A binder for this site had to cover nonpolar side chains scattered among charged ones, most of them acidic, and burying a charge without a partner is costly. The target was a DUF6894 domain-containing protein from Bradyrhizobium, and the binder was a nanobody. All structures and outcomes here were computed with a structural model, so they are plausible but untested predictions.

Target sequence: MVKFFFDLHEGGNVLRDEDGLDLPDGRRAEVKAWHTACDVAKDSAGHGDATVKVLVRDERAAVLTVELNARVSWKD

Starting nanobody: QVQLVESGGGVVQPGRSLRLSCAASGFNDFLRAMGWYRQAPGKQRELVARIGVFGSYTNYADSVKGRFTISRDNSKNTMYLQMNSLKPEDTAVYYCAAKEFLIFSSDFNYWGQGTQVTVSS

Structure prediction before any mutation:
């Protein structure tokens, strides 16, 4: 088990994960970050474009980033 | 244990205002989206207002838009519902709800016990 931290970035705002989550490896952390980004993006539904980034760290360094972008285009 | 405690309910006359508060405690991280729901006798629980993690995204039921305002103060872990121009139709038990960060769930995970709001002449 490795402790991973998931920092949330949205619209210039940041919330740093101080508690973390124990996961078997970086693959499981990637899947968790992916799902987390999707869940956060759903919270902004109906407000146009969205950009959500989850930065994954372990106790030593940054491991990976998941960035999710949604664009809304209305057609004439 | 995560606890959500509502306060500020009561009995008021039509046209008056109330401010509900929802204090959150016992979580290990931060809360994502939060919301207010209400349930009148014999009706299903309905969404009243929802607010995103940073307070940038709000959604309101059509029946309360322009009269109610949701807000949150993450430094106090508290969400508010300012209810202006109250109508008898707003009579219900009001519940706060929240999602914890990193909990795998598409729905709200935590619910308060509710606070009664009664609007009558």

Residues were numbered sequentially along each chain, not by an antibody scheme. Each variant was made from the incumbent, the best design so far, and its substitutions were carried forward only if it ranked higher.

The first variant changed arginine 32 to tyrosine in CDR1 and serine 56 to threonine in CDR2. The arginine had formed salt bridges with Asp39 and Asp43 on the target's helix, while the serine had no lasting contact. With both substitutions, the binder likely ranked alongside the incumbent. The tyrosine lay against target Asp39 and Val40, and binder Lys99 gained a salt bridge to Asp39, perhaps compensating.

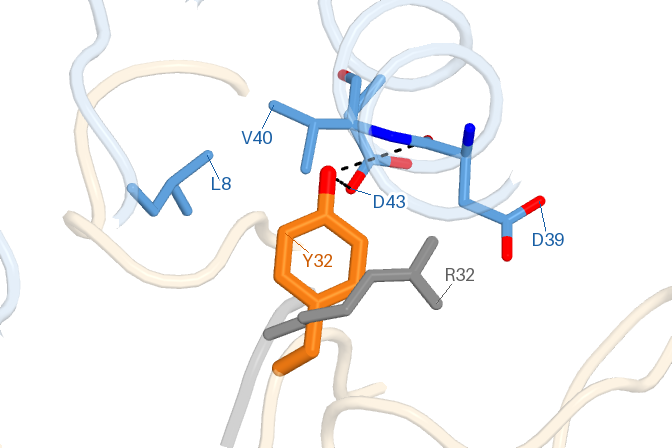
Arginine 32 to tyrosine, with the old side chain gray, the new one orange, and target Leu8, Asp39, Val40 and Asp43 blue. Only one of the repeated predictions is pictured each time, with dashes for its possible hydrogen bonds; the text counts only contacts that most of the models share.

Next came aspartate 29 to asparagine with phenylalanine 54 to asparagine. The aspartate, in CDR1, had sat near target Asp17 and Asp19, and the CDR2 ring had covered target Leu8, Glu10, Asn13, Val14 and Leu15. Binding was expected to be weaker than the incumbent's. No reliable complex emerged, so contacts could not explain the loss.

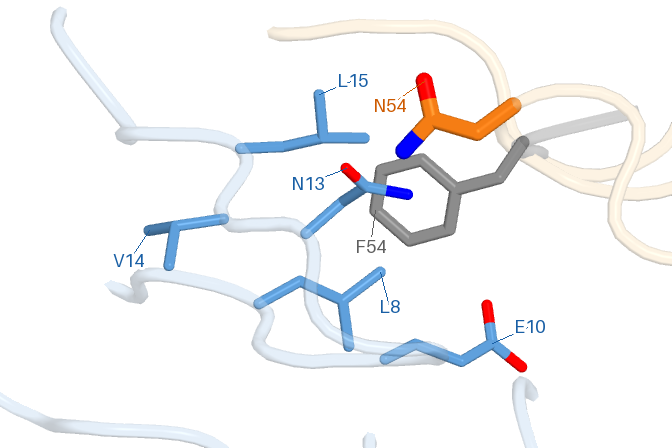
Phenylalanine 54 to asparagine, near target Leu8, Glu10 and Leu15.

Phenylalanine 54 to tryptophan, alone, enlarged the ring that covered those strand residues. The predicted effect on binding was a reduction. The binder could not be placed with confidence, leaving poor fit of the larger ring as only a guess.

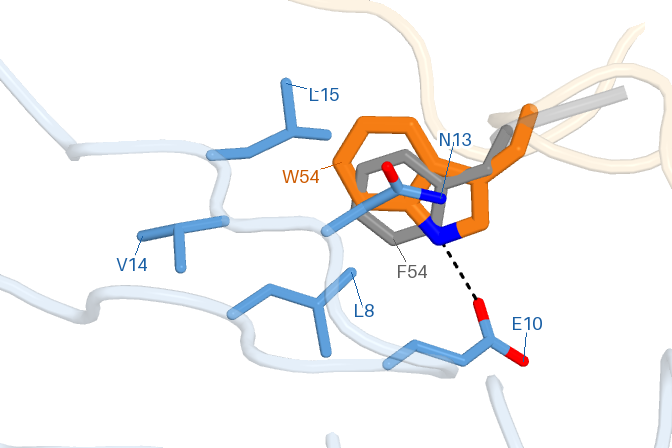
Phenylalanine 54 to tryptophan, near target Leu8, Glu10 and Leu15.

Arginine 32 to tyrosine, alone, again replaced the partner of target Asp39 and Asp43. This binder likely ranked level with the incumbent. The tyrosine hydrogen-bonded to target Asp43 and the backbone of Asp39 and Val40. Binder Arg50 and Lys99 formed new salt bridges to these aspartates, possibly standing in for the arginine.

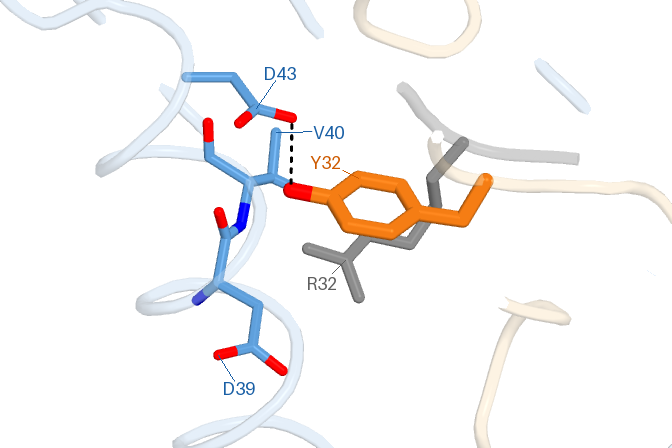
Arginine 32 to tyrosine, beside target Asp39, Val40 and Asp43.

Aspartate 29 to serine was paired with isoleucine 103 to methionine in CDR3. The aspartate had faced the like charges of target Asp17 and Asp19, and the isoleucine had grazed target Lys32. Binding was expected to be far stronger, and this variant became the incumbent. The serine hydrogen-bonded to Asp17 and kept the backbone bond to Asp19, while binder Asn28 gained a bond to the backbone of target Gly20. Trading repulsion for a hydrogen bond was a plausible cause, although neither substitution was tested alone.

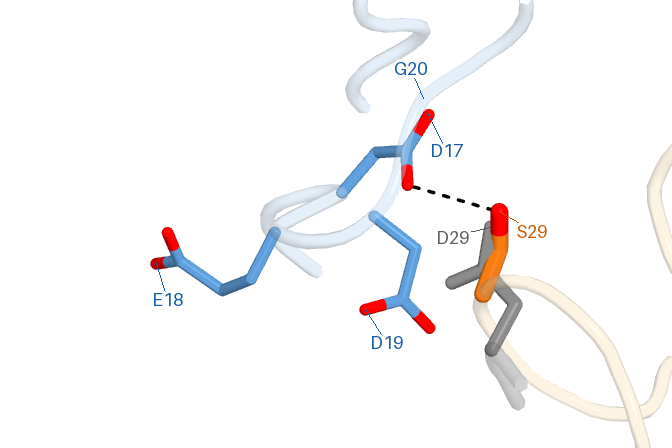
Aspartate 29 to serine, beside target Asp17, Glu18, Asp19 and Gly20.

Phenylalanine 54 to leucine and phenylalanine 104 to valine replaced the ring on the target's strands and a CDR3 ring resting on target Lys32 and His35. The computed effect on binding was a large reduction. The leucine missed target Leu8 and Val14, and the valine only brushed the helix, suggesting that the smaller side chains covered too little.

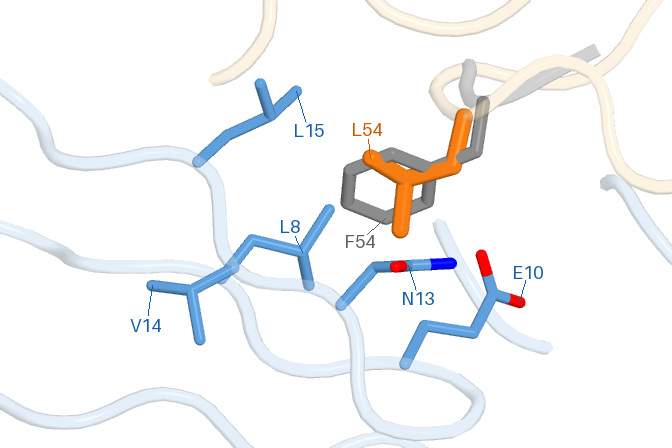
Phenylalanine 54 to leucine, near target Leu8, Val14 and Leu15.

Another variant changed threonine 58 to histidine and serine 106 to glutamine. The CDR2 threonine had made a backbone hydrogen bond to target His47, and the CDR3 serine had just reached target Lys42. The binder likely ranked below the incumbent. The glutamine lay against Lys42 and bonded to target Asp39, but binder Arg32 lost its salt bridge there, and the His47 bond disappeared. The new bond may not have repaid those losses.

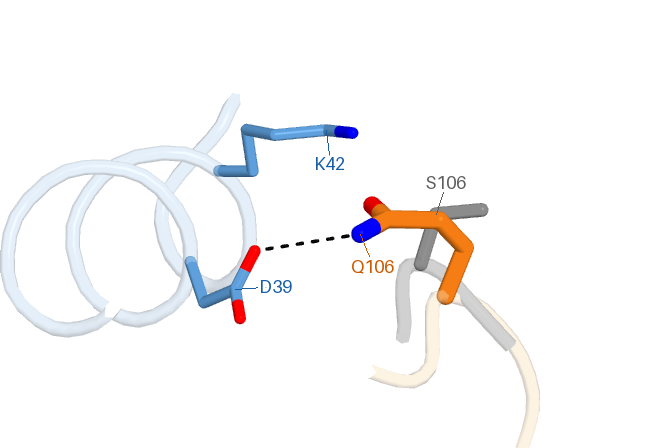
Serine 106 to glutamine, beside target Asp39 and Lys42.

Arginine 32 to tyrosine was then tried in the binder carrying Ser29 and Met103, where the arginine bridged target Asp39 and Asp43 and touched Val40. Binding was expected to be far weaker than the incumbent's. No dependable structure was available to explain why a substitution tolerated in one background proved costly in another.

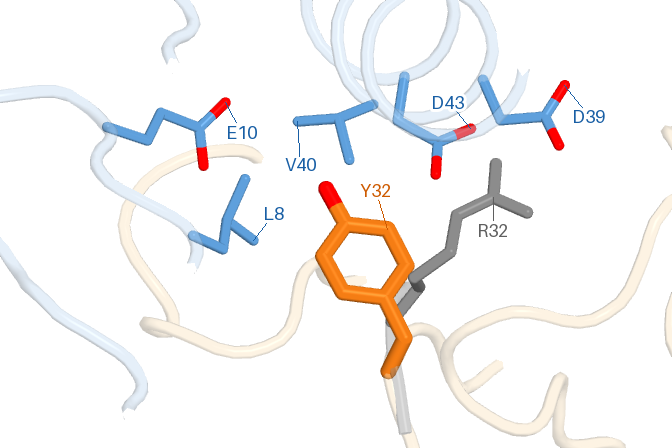
Arginine 32 to tyrosine, near target Asp39, Val40 and Asp43.

Serine 29 to alanine came with phenylalanine 54 to tryptophan, altering the hydroxyl bonded to target Asp17 and the ring over the strands. The modelled effect on binding was a steep reduction. The alanine touched Asp17 without bonding to it, while the tryptophan kept the ring's partners and added a hydrogen bond to target Glu10. The missing hydroxyl and the extra bulk may both have mattered.

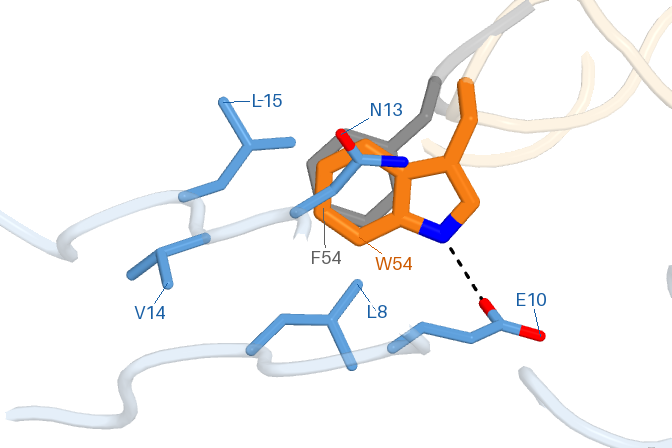
Phenylalanine 54 to tryptophan, beside target Leu8, Glu10 and Asn13.

Alanine 33 to isoleucine and phenylalanine 54 to threonine changed a CDR1 contact with target Asp43 and, again, the cover of the strands. The binder likely ranked far below the incumbent. Its placement was uncertain, so crowding at the helix and lost coverage of the strands remained conjectures.

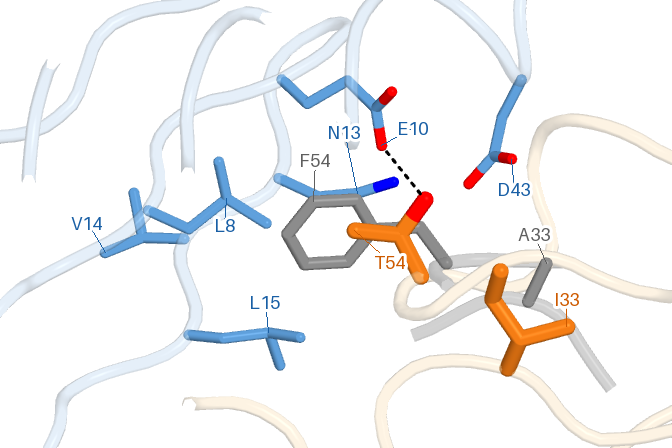
Phenylalanine 54 to threonine and alanine 33 to isoleucine, near target Leu8, Leu15 and Asp43.

Asparagine 28 to valine replaced the CDR1 amide bonded to the backbone of target Gly20. For this variant, binding was expected to be weaker. The valine only skimmed target Asp19, and its side chain's inability to form hydrogen bonds probably explained the drop.

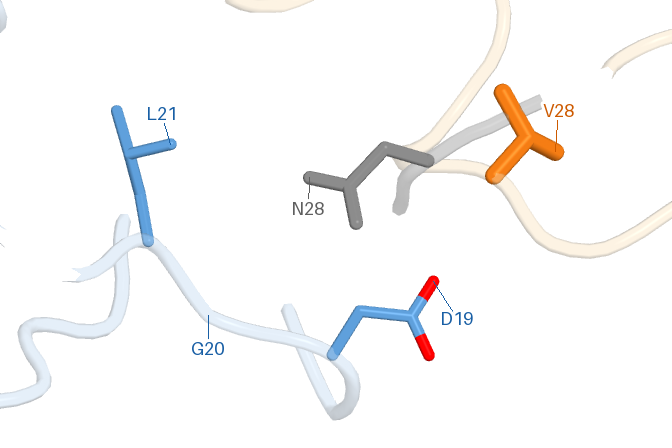
Asparagine 28 to valine, beside target Asp19, Gly20 and Leu21.

In CDR2, valine 53 to arginine accompanied asparagine 59 to tyrosine. The valine had rested on target Leu8, and the asparagine had lightly met target His47. The predicted effect on binding was a large reduction. A long, charged side chain might have suited the leucine poorly, but no trustworthy structure showed which substitution was responsible.

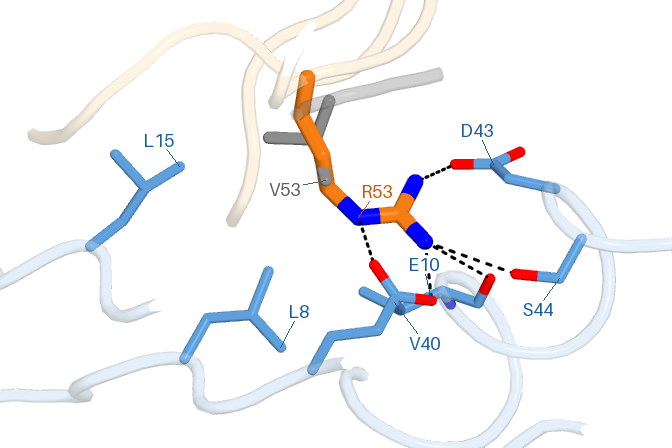
Valine 53 to arginine, near target Leu8, Glu10, Leu15 and Val40.

Phenylalanine 104 to histidine changed the ring lying on target Lys32 and His35. The binder likely ranked above the incumbent, and it took over that role. The histidine touched target Asp39 and hydrogen-bonded to it, although binder Leu102 no longer leaned on target Lys32. A ring able to donate a hydrogen bond apparently suited this acidic stretch of helix.

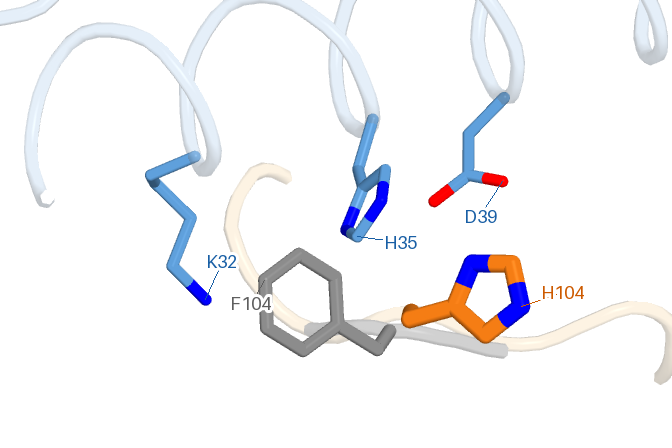
Phenylalanine 104 to histidine, beside target Lys32, His35 and Asp39.

Serine 29 to glycine was combined with arginine 32 to lysine. The serine had bonded to target Asp17, and the arginine to target Asp43 and the backbone of Asp39. Binding was expected to be much weaker. The glycine kept only the backbone bond to target Asp19, and the lysine paired with the Asp39 carboxylate instead of Asp43. Conserving charge had not conserved the bonding pattern, though either substitution could have been to blame.

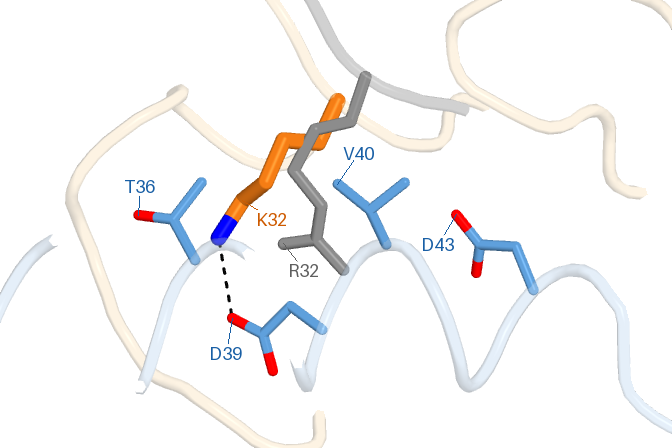
Arginine 32 to lysine, beside target Thr36, Asp39, Val40 and Asp43.

In CDR3, lysine 99 to alanine came with methionine 103 to isoleucine, the starting residue. The lysine had formed a salt bridge with target Asp43, and the methionine had grazed target Asp39. The computed effect on binding was an improvement, making this the incumbent. The alanine had no steady partner and the isoleucine stayed marginal, but binder Arg32, Leu102 and His104 settled against target Asp43, Lys32 and His35, respectively. Closer seating of these residues may have outweighed the lost bridge.

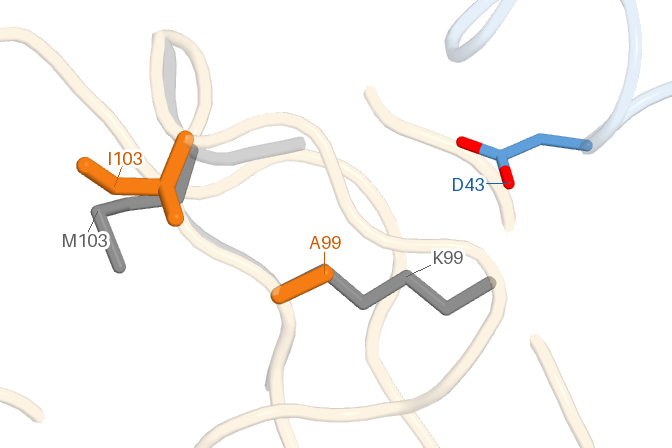
Lysine 99 to alanine and methionine 103 to isoleucine, with target Asp43.

Arginine 32 to glycine was paired with leucine 102 to asparagine. The arginine had spanned target Asp39, Val40 and Asp43, and the CDR3 leucine had nestled among target Phe6, Leu21 and Lys32. The binder likely ranked far below the incumbent. The glycine made no lasting contact, the asparagine bonded to target Asp17 instead, and binder Phe101 left target Phe6. Both polar and nonpolar losses probably contributed.

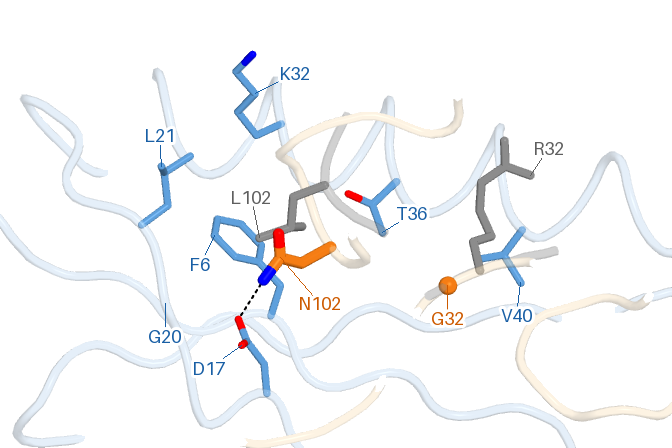
Leucine 102 to asparagine and arginine 32 to glycine, near target Phe6, Asp17, Leu21, Lys32 and Val40.

Arginine 32 to tyrosine returned with valine 53 to alanine, changing the partners of target Asp43 and Leu8. Binding was expected to be far weaker than the incumbent's. The tyrosine lay on target Asp39 and Val40 without bonding, the alanine scarcely reached Leu8, and binder Asn28 and Ser29 lost their hydrogen bonds. The disturbance seemed to have spread along CDR1.

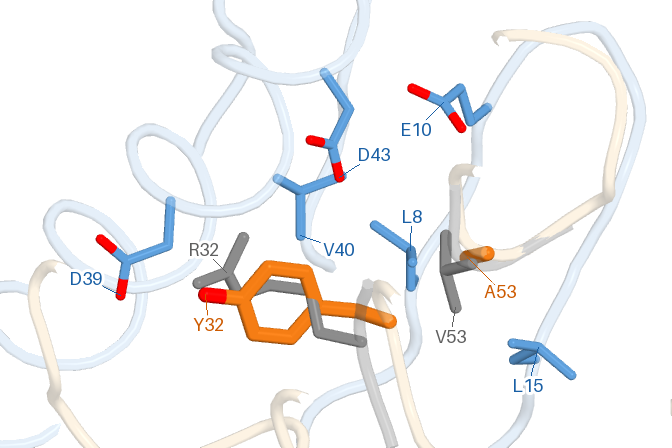
Arginine 32 to tyrosine and valine 53 to alanine, near target Leu8, Asp39, Val40 and Asp43.

Arginine 32 to asparagine, alone, replaced the side chain bonded to target Asp43 and the Asp39 backbone. The predicted effect on binding was a large reduction. The asparagine made only glancing contact with the helix, presumably lacking both reach and charge.

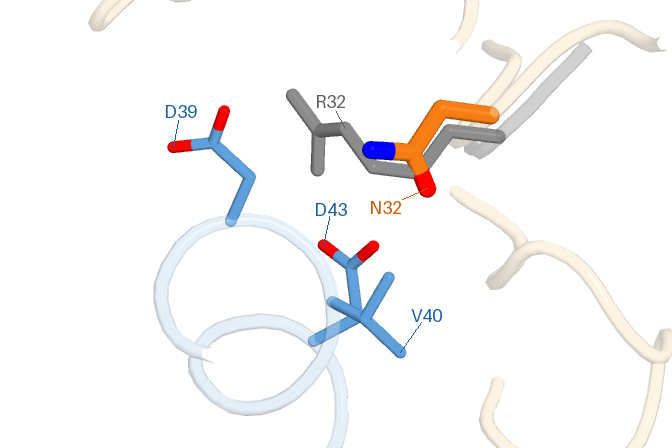
Arginine 32 to asparagine, beside target Asp39, Val40 and Asp43.

Arginine 32 to isoleucine came with tyrosine 57 to leucine. The arginine had held the same helical site, and the CDR2 tyrosine had touched target Glu10, Ser44 and His47. The binder likely ranked below the incumbent. The isoleucine met only target Asp39, the leucine exchanged Glu10 for target Asp43, and binder Phe101 and Leu102 lost touch with target Leu8 and Phe6. New contacts elsewhere apparently fell short of compensating.

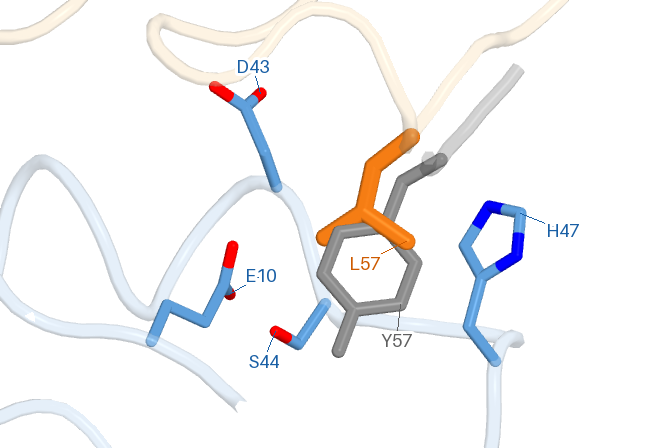
Tyrosine 57 to leucine, beside target Glu10, Asp43, Ser44 and His47.

The best design overall carried aspartate 29 to serine, lysine 99 to alanine and phenylalanine 104 to histidine. It was predicted to bind far better than the start, with a confidently modelled interface.

Final nanobody: QVQLVESGGGVVQPGRSLRLSCAASGFNSFLRAMGWYRQAPGKQRELVARIGVFGSYTNYADSVKGRFTISRDNSKNTMYLQMNSLKPEDTAVYYCAAAEFLIHSSDFNYWGQGTQVTVSS

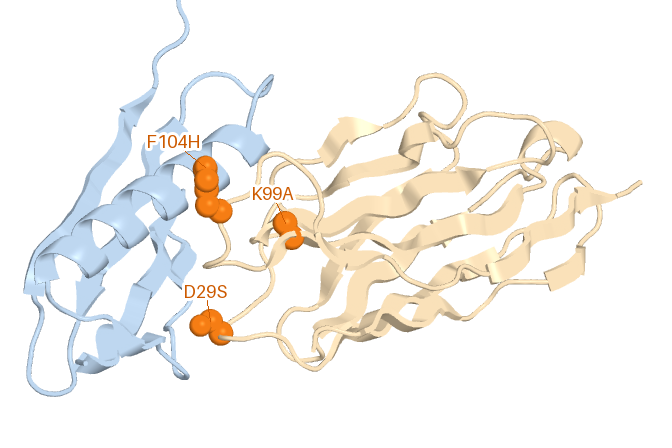
The final complex, with the target pale blue, the binder pale orange, and side chains that differ from the start as orange spheres.

The predictions favored a binder with nonpolar side chains over the target's strands and hydrogen-bond donors facing its acids. Binder Phe30, Val53, Phe54, Phe101 and Leu102 covered the patch around target Phe6, Leu8 and Leu15. Every variant that replaced Phe54, whether with something larger, smaller or polar, ranked lower, although only tryptophan was tested alone. At the target's acidic loop, the preferred designs offered neutral polar side chains, Asn28 and Ser29, rather than a carboxylate or a hydrocarbon.

Along the helix, the predictions favored binder His104 against target Asp39 and the long, charged Arg32 against target Asp43, with binder Tyr57, Thr58 and Asn59 meeting target His47 nearby. Tyrosine could replace Arg32 without predicted cost only in the starting background, whereas the salt bridge from binder Lys99 appeared dispensable. By these predictions, the things to avoid were negative charge beside the acidic loop, shorter or uncharged side chains at binder position 32, and any thinning of the nonpolar cover.